Designing an antibody Fv against a DUF1330 protein

The target is a DUF1330 domain-containing protein from Alphaproteobacteria, possibly a single domain of it.

Target sequence: MAAYVIIMREESIQDQEALAEYMRRAMESPFNPKMKILAFYGASETTEGKAPDGVVIMEFPTMEDAKEWYDSPHYREARKFRHKAAPNRDIFVEGFVMPTA

Starting Fv: VH: QVQLQQSGAELVRPGTSVKMSCKAAGYTLTSFPVGWIKQRPGHGLEWIGDIAAAIGEINYNEKFKVKATLTADTSSVTAYMQLSSLTSEDSAIYYCTRGNFGLFPYWGQGTLVTVSA VL: DIVMTQSPSSLAMSVGQKVTLSCKSSQSPLSSSSGSYMTAWYQQKPGQSPKMLVYFESFRASGVPDRFIGSGSGTDFTLTISSVQAEDLADYFCQQGSNNRATFGAGTKLELK

Computed backbone of the complex, before any changes:
């Protein structure tokens, strides 16, 4: 069952040095063959509710793969700087397969 | 310390093929795609393609799809590019790169290819 | 392919002067609203391979001096050198990397008077 990781930056960047450190670490991220990036802070429109400052959506083959990436040694350290830079909401969502019958 | 060590200069005749190498050091070859970029004086920089060795995925610039063949050998930590049917237009410096997000933070020193009759 | 149109093609400056290099893309590289563009600027000194100075529009690569300032939005991107040094003699290239296809500007040759 596919899994989705949704990262919502809730407010604008509050710590530019932390953001810069996160981006530096992101450029050094090991390739993960199980990760598919579906959205990366693309243009968005909020029709209801509080608008996030930006959204990332990733797809993994399983929830276990998503958690393994999220808690991998490299990303575990990198995400500290993303959270320091701005309030974020990181969400794991189990995928849904529409029944055929 | 990330390093990309490319094979030495090649002086070759038209109509032949050449195969150059790019050996990765300071990181695991399968952890990042390897890109290849052509530079001729007066023609700037042209992206040839890249290879993600972890999954065997290769993306070619359509302009180079017939000209170039990208491979990788994970046991020797080396990426390769072969150029076929060489002409004087293929005389250039060829760089390998370590890419991420479609950008190139690390470059090899370049391999000069001179195609001369 | 996204065409990167770079200007000027060459420029001669004195040490300490401010330089602005321009790059225009034929369409927006990836994202326009959140500031995350798949763009970079490279410096190439004579006889050397290119070196990435700026990535994602405005982030300086490791070890790059503060005088190199990337900015832009939409289709317009700039590299500013706030106070040119003698060591900045080089060619400069912009690049975009969206849609699994990299394209480069034609370059700007920076010469010192």

The site comprises a helix (L19 to E28), the following loop (S29 to P33) and a strand (I37 to F40) leading into another loop. Binder residues carry H: or L: for the heavy or light chain, each numbered sequentially; unprefixed residues are the target's. All structures and binding effects are predictions from modelled interfaces, not measurements. Each mutant is made from, and compared with, the incumbent, the best design so far.

1. The first mutant is H:N100L + H:P105I + L:S36M. H:N100 hydrogen-bonds to the backbone of M27 and S29, H:P105 rests on M27, and L:S36 grazes F40 and Y41. Predicted binding is much weaker. The Fv docks differently, with leucine on M27, isoleucine on M27 and E28, and methionine on A20 and M23. Leucine cannot replace the amide's hydrogen bonds, though any of the changes could be responsible.

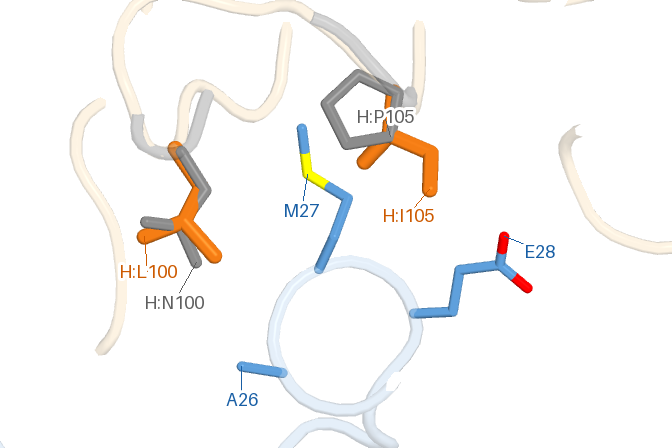
H:N100L + H:P105I near A26, M27 and E28, with old side chains gray, new ones orange and target residues blue. Dashes in these pictures mark polar contacts in a single prediction; the text counts only contacts that most of the models share.

2. H:A54F + H:N100I enlarges an alanine touching F31 and replaces the asparagine bonded to M27 and S29. The pair is expected to reduce affinity sharply. No reliable pose emerges, so crowding near F31 and lost hydrogen bonds are only candidate explanations.

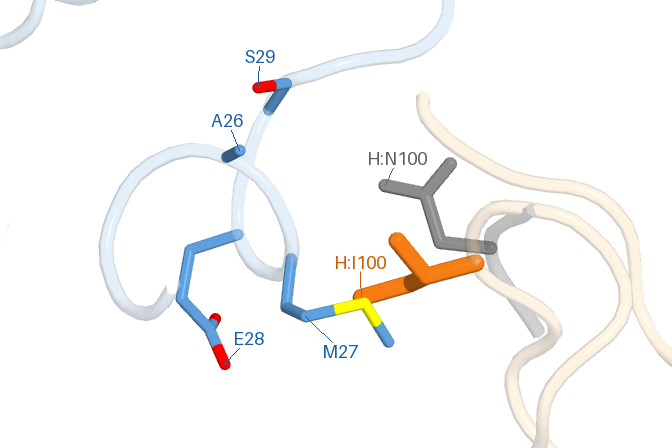
H:N100I beside target residues A26 to S29.

3. L:S36V changes only the serine at the edge of F40 and Y41. Predicted binding is far weaker. The pose again differs, with valine against A20 and M23. A hydrophobic, branched residue here may favor another arrangement of CDR-L1.

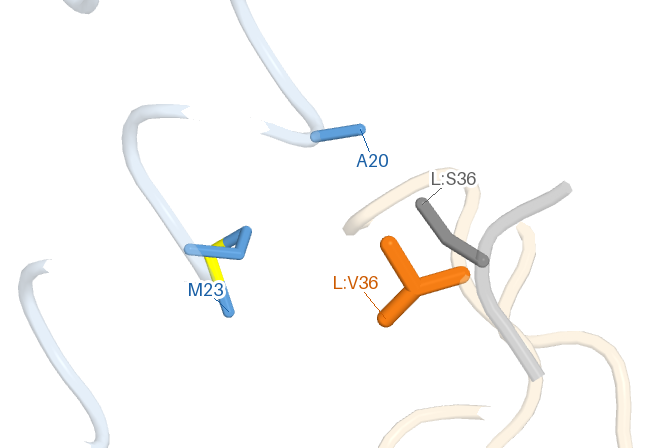
L:S36V with A20 and M23.

4. In L:S34Y + L:F56K + L:F59W, the serine has no lasting contact, L:F56 covers M23 and M27, and L:F59 covers L19, A20 and M23. A large loss of affinity is expected. The model settles on no convincing pose. Lysine's charge plausibly suits the methionines poorly, and tryptophan may be too bulky.

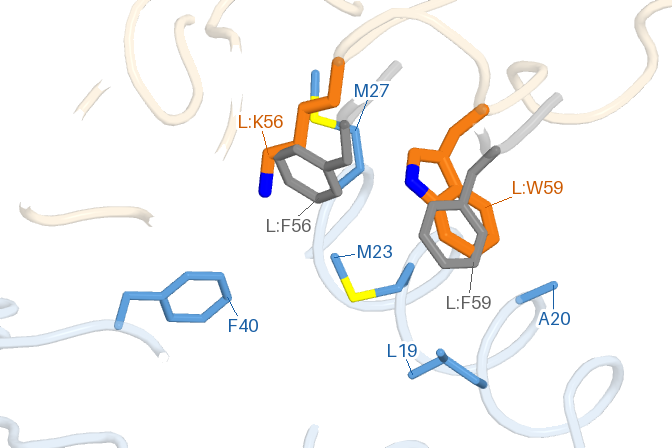
L:F56K + L:F59W near L19, A20, M23 and M27.

5. H:S31D alters a residue that lies against P30 and makes a main-chain hydrogen bond with F31. The change is expected to enhance affinity, and this mutant becomes the incumbent. Aspartate keeps both interactions, while H:I55 loses touch with P33. The contacts do not explain the gain.

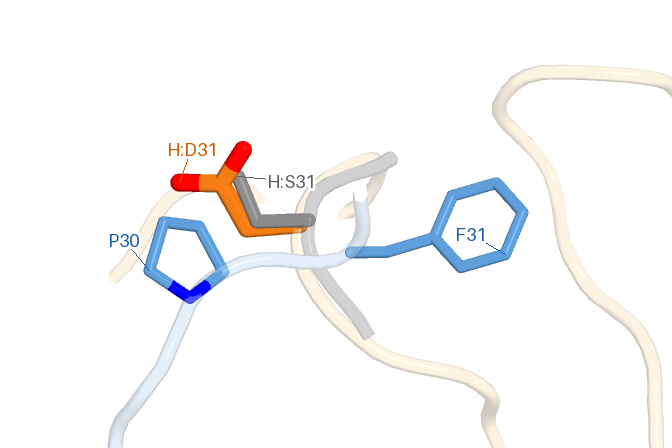
H:S31D beside P30 and F31.

6. H:Y106F + L:F56Y removes a hydroxyl from the tyrosine that packs and hydrogen-bonds with E28, and adds one to the ring over M23 and M27. Predicted binding weakens greatly, and no dependable pose is found. Phenylalanine cannot donate a side-chain hydrogen bond to E28, and the new hydroxyl may be unwelcome among methionines; either could account for the loss.

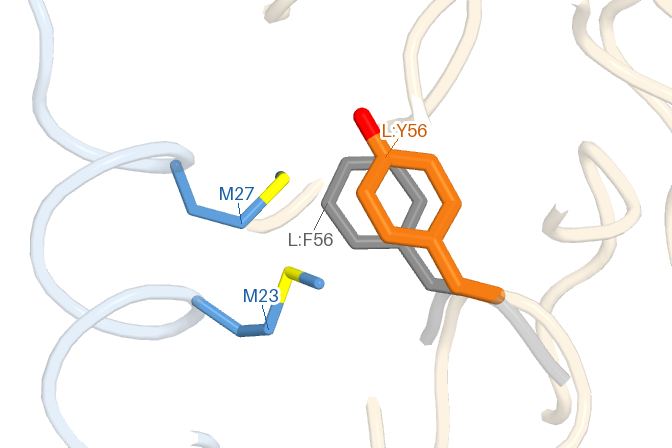
L:F56Y with M23 and M27.

7. Next comes H:F32Y + L:S34L + L:S36F. H:F32 spans E28, S29 and P30, L:S34 skims Y41, and L:S36, in this incumbent, shares a backbone hydrogen bond with F40. These changes are expected to reduce affinity substantially. Tyrosine keeps S29 and P30 but not E28, leucine meets F40, and phenylalanine reaches M23 instead of bonding to F40. H:N100 also loses its bond to S29, suggesting disturbance on both sides of the site.

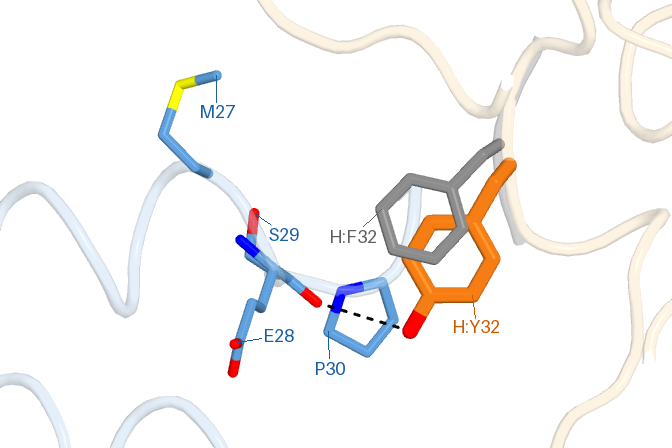
H:F32Y alongside target residues M27 to P30.

8. H:N100W + H:Y106R + L:F56V replaces the partners of the M27 and S29 backbone, of E28, and of M23 and M27, respectively. The result is much weaker predicted binding. Tryptophan leans on M27, arginine scarcely reaches E28, valine has no stable contact, and H:F32 leaves the target. H:R98 takes over the backbone bonds, apparently without making up for the lost packing.

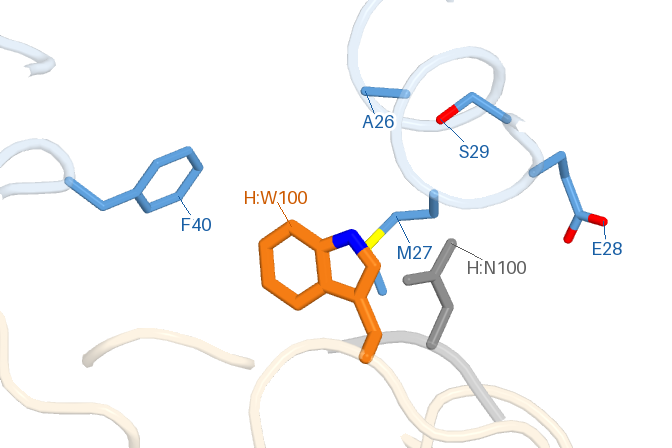
H:N100W near A26 to S29 and F40.

9. L:S33P + L:G35S concerns CDR-L1 residues that only brush the target, the serine at I37 and L38, the glycine at F40 and Y41. Predicted binding is stronger, making this the incumbent. Proline has no persistent contact and the new serine just grazes F40. Elsewhere, H:P33 and H:A52 engage F31 in place of H:A54, and H:I55 regains P33. Both changes restrict backbone freedom, so the benefit may come from a better-organized loop.

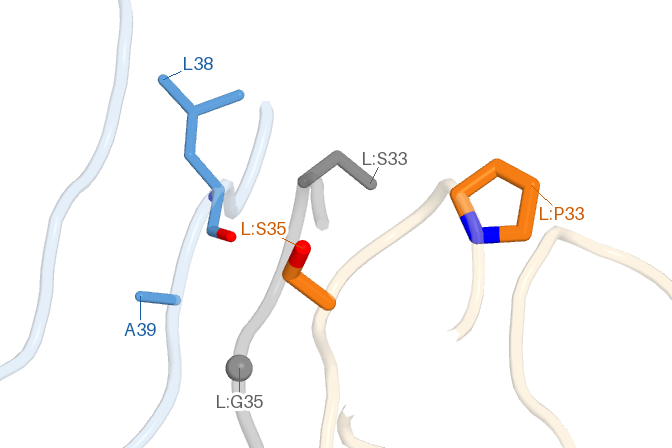
L:S33P + L:G35S near L38 and A39.

10. L:F59Y adds a hydroxyl to the ring lying on L19, A20 and M23. It is expected to reduce affinity. Tyrosine touches the same residues, so contacts alone give no explanation; possibly its hydroxyl sheds water without finding a partner on this nonpolar surface.

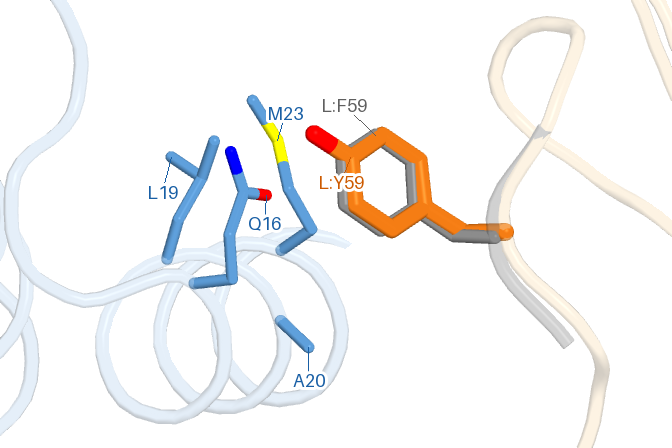
L:F59Y with Q16, L19, A20 and M23.

11. L:S32D + L:S34K puts charges in place of serines that make no consistent contact. Predicted binding is essentially unchanged, and the incumbent stays. Aspartate remains clear of the target, lysine barely reaches L38, and H:I55 slips off F31. The charges probably stay mostly in solvent.

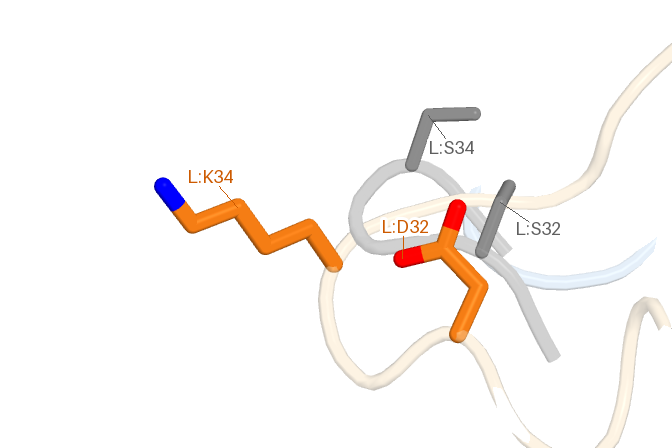
L:S32D + L:S34K, with no target residue close enough to be drawn.

12. L:S36V + L:M38F changes a serine now without regular contact and a methionine resting on F40. Predicted binding is weaker. Valine packs against F40 and Y41 and phenylalanine against F40, but H:F101 loses I37, and F31 trades H:P33 and H:A52 for H:A54. Added bulk near F40 may shift the heavy chain's fit.

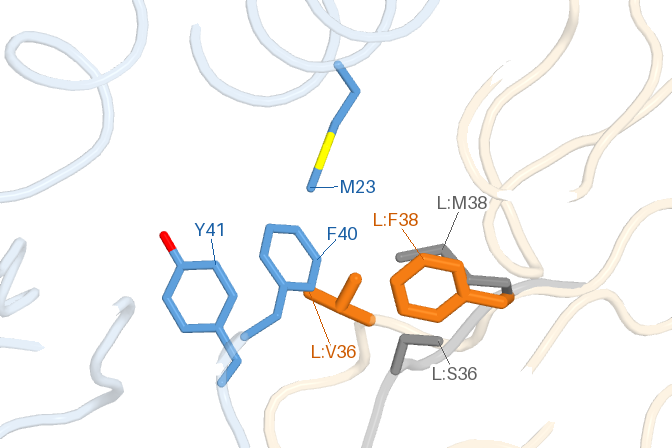
L:S36V + L:M38F near M23, F40 and Y41.

13. In H:I55V + L:Y37I + L:T39V, the isoleucine touches F31 and P33, the tyrosine hardly meets F40, and the threonine has no firm contact. The combination is expected to enhance affinity and becomes the incumbent. H:V55 keeps only P33, and L:V39 stays off the target. L:I37 packs on F40 and Y41, and both it and L:S35 form backbone hydrogen bonds with F40. Closer pairing of CDR-L1 with the strand is a likely reason, though no change is tested alone.

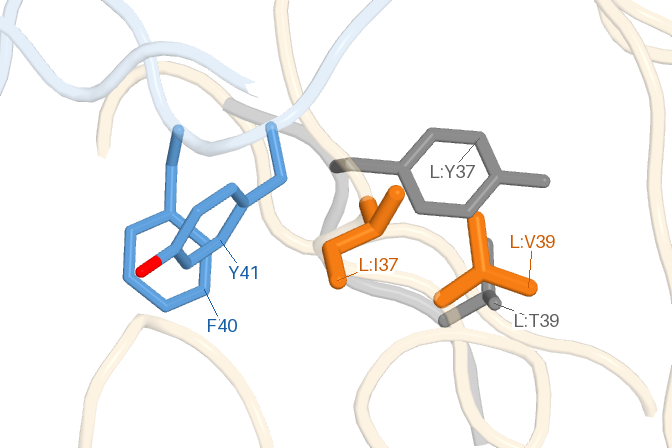
L:Y37I + L:T39V with F40 and Y41.

14. H:F32L substitutes an aliphatic side chain for the ring across E28, S29 and P30. Predicted binding weakens. Leucine retains only E28; the salt bridge from H:R98 to E28 and the bond from H:N100 to M27 disappear, although H:V55 and H:N100 pick up F31. The broad ring probably helps hold this polar network in register.

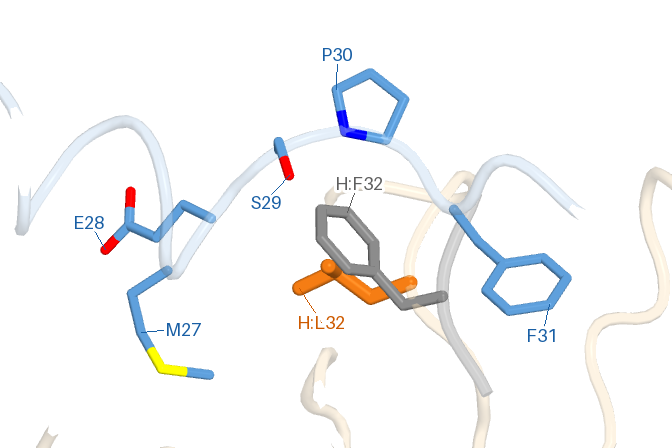
H:F32L beside target residues M27 to F31.

15. H:F32L + H:N100D replaces that same ring together with the asparagine bonded to M27 and S29. A steep fall in affinity is expected, and no trustworthy pose results. Since the leucine alone costs less, aspartate seems to add to the damage. It cannot donate hydrogen bonds to backbone carbonyls, and its charge may repel E28.

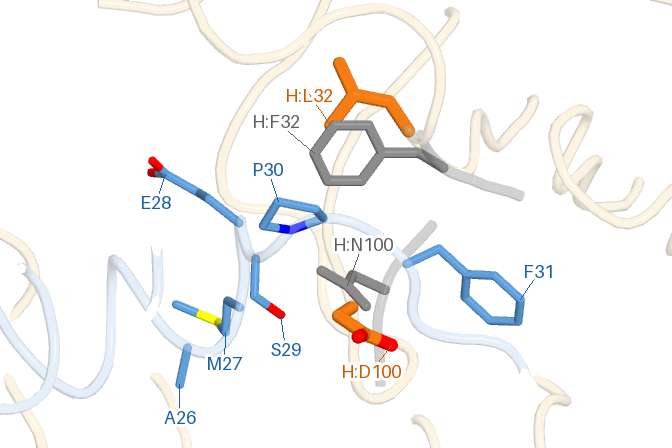
H:F32L + H:N100D near target residues A26 to F31.

16. H:P105H + L:F59R changes the proline on M27 and the phenylalanine on L19, A20 and M23. Predicted binding is far weaker. Histidine only grazes M27 and E28, arginine keeps just M23, H:L103 leaves M27, and the backbone bonds from L:S35 and L:I37 to F40 vanish. Polar residues likely cover this hydrophobic helix face poorly.

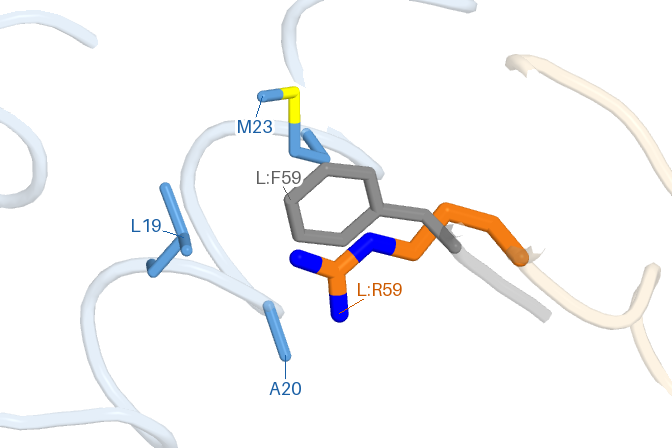
L:F59R with L19, A20 and M23.

The best design is mutant 13, carrying H:S31D + H:I55V + L:S33P + L:G35S + L:Y37I + L:T39V. Its modelled interface is confident, and its predicted binding is far stronger than that of the starting Fv.

Final Fv: VH: QVQLQQSGAELVRPGTSVKMSCKAAGYTLTDFPVGWIKQRPGHGLEWIGDIAAAVGEINYNEKFKVKATLTADTSSVTAYMQLSSLTSEDSAIYYCTRGNFGLFPYWGQGTLVTVSA VL: DIVMTQSPSSLAMSVGQKVTLSCKSSQSPLSSPSSSIMVAWYQQKPGQSPKMLVYFESFRASGVPDRFIGSGSGTDFTLTISSVQAEDLADYFCQQGSNNRATFGAGTKLELK

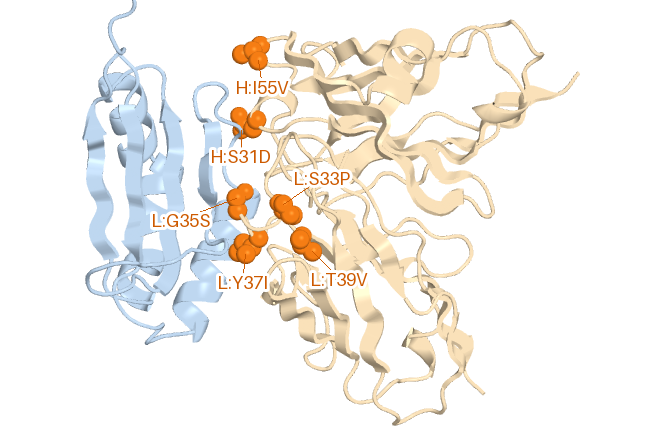
The final complex, with the target pale blue, the binder pale orange and changed side chains as orange spheres.

On the helix, the predictions favor nonpolar cover for L19, A20, M23 and M27: phenylalanines at L:F56 and L:F59, supported by L:Y55, H:F101 and H:P105. Where the helix ends, they favor the ring of H:F32, the amide of H:N100 for the exposed backbone, and H:R98 and H:Y106 as partners for E28. H:D31 suits the loop at P30 and F31. Along the strand, they favor a CDR-L1 that pairs backbone to backbone with F40, with L:P33 and L:S35 in the loop and L:I37 and L:M38 supplying hydrophobic packing.

They argue against charges or added hydroxyls over the helix, against a smaller side chain at H:F32, and against hydrophobic replacements for L:S36. Replacing H:N100 also looks costly, though it is only tried alongside other changes.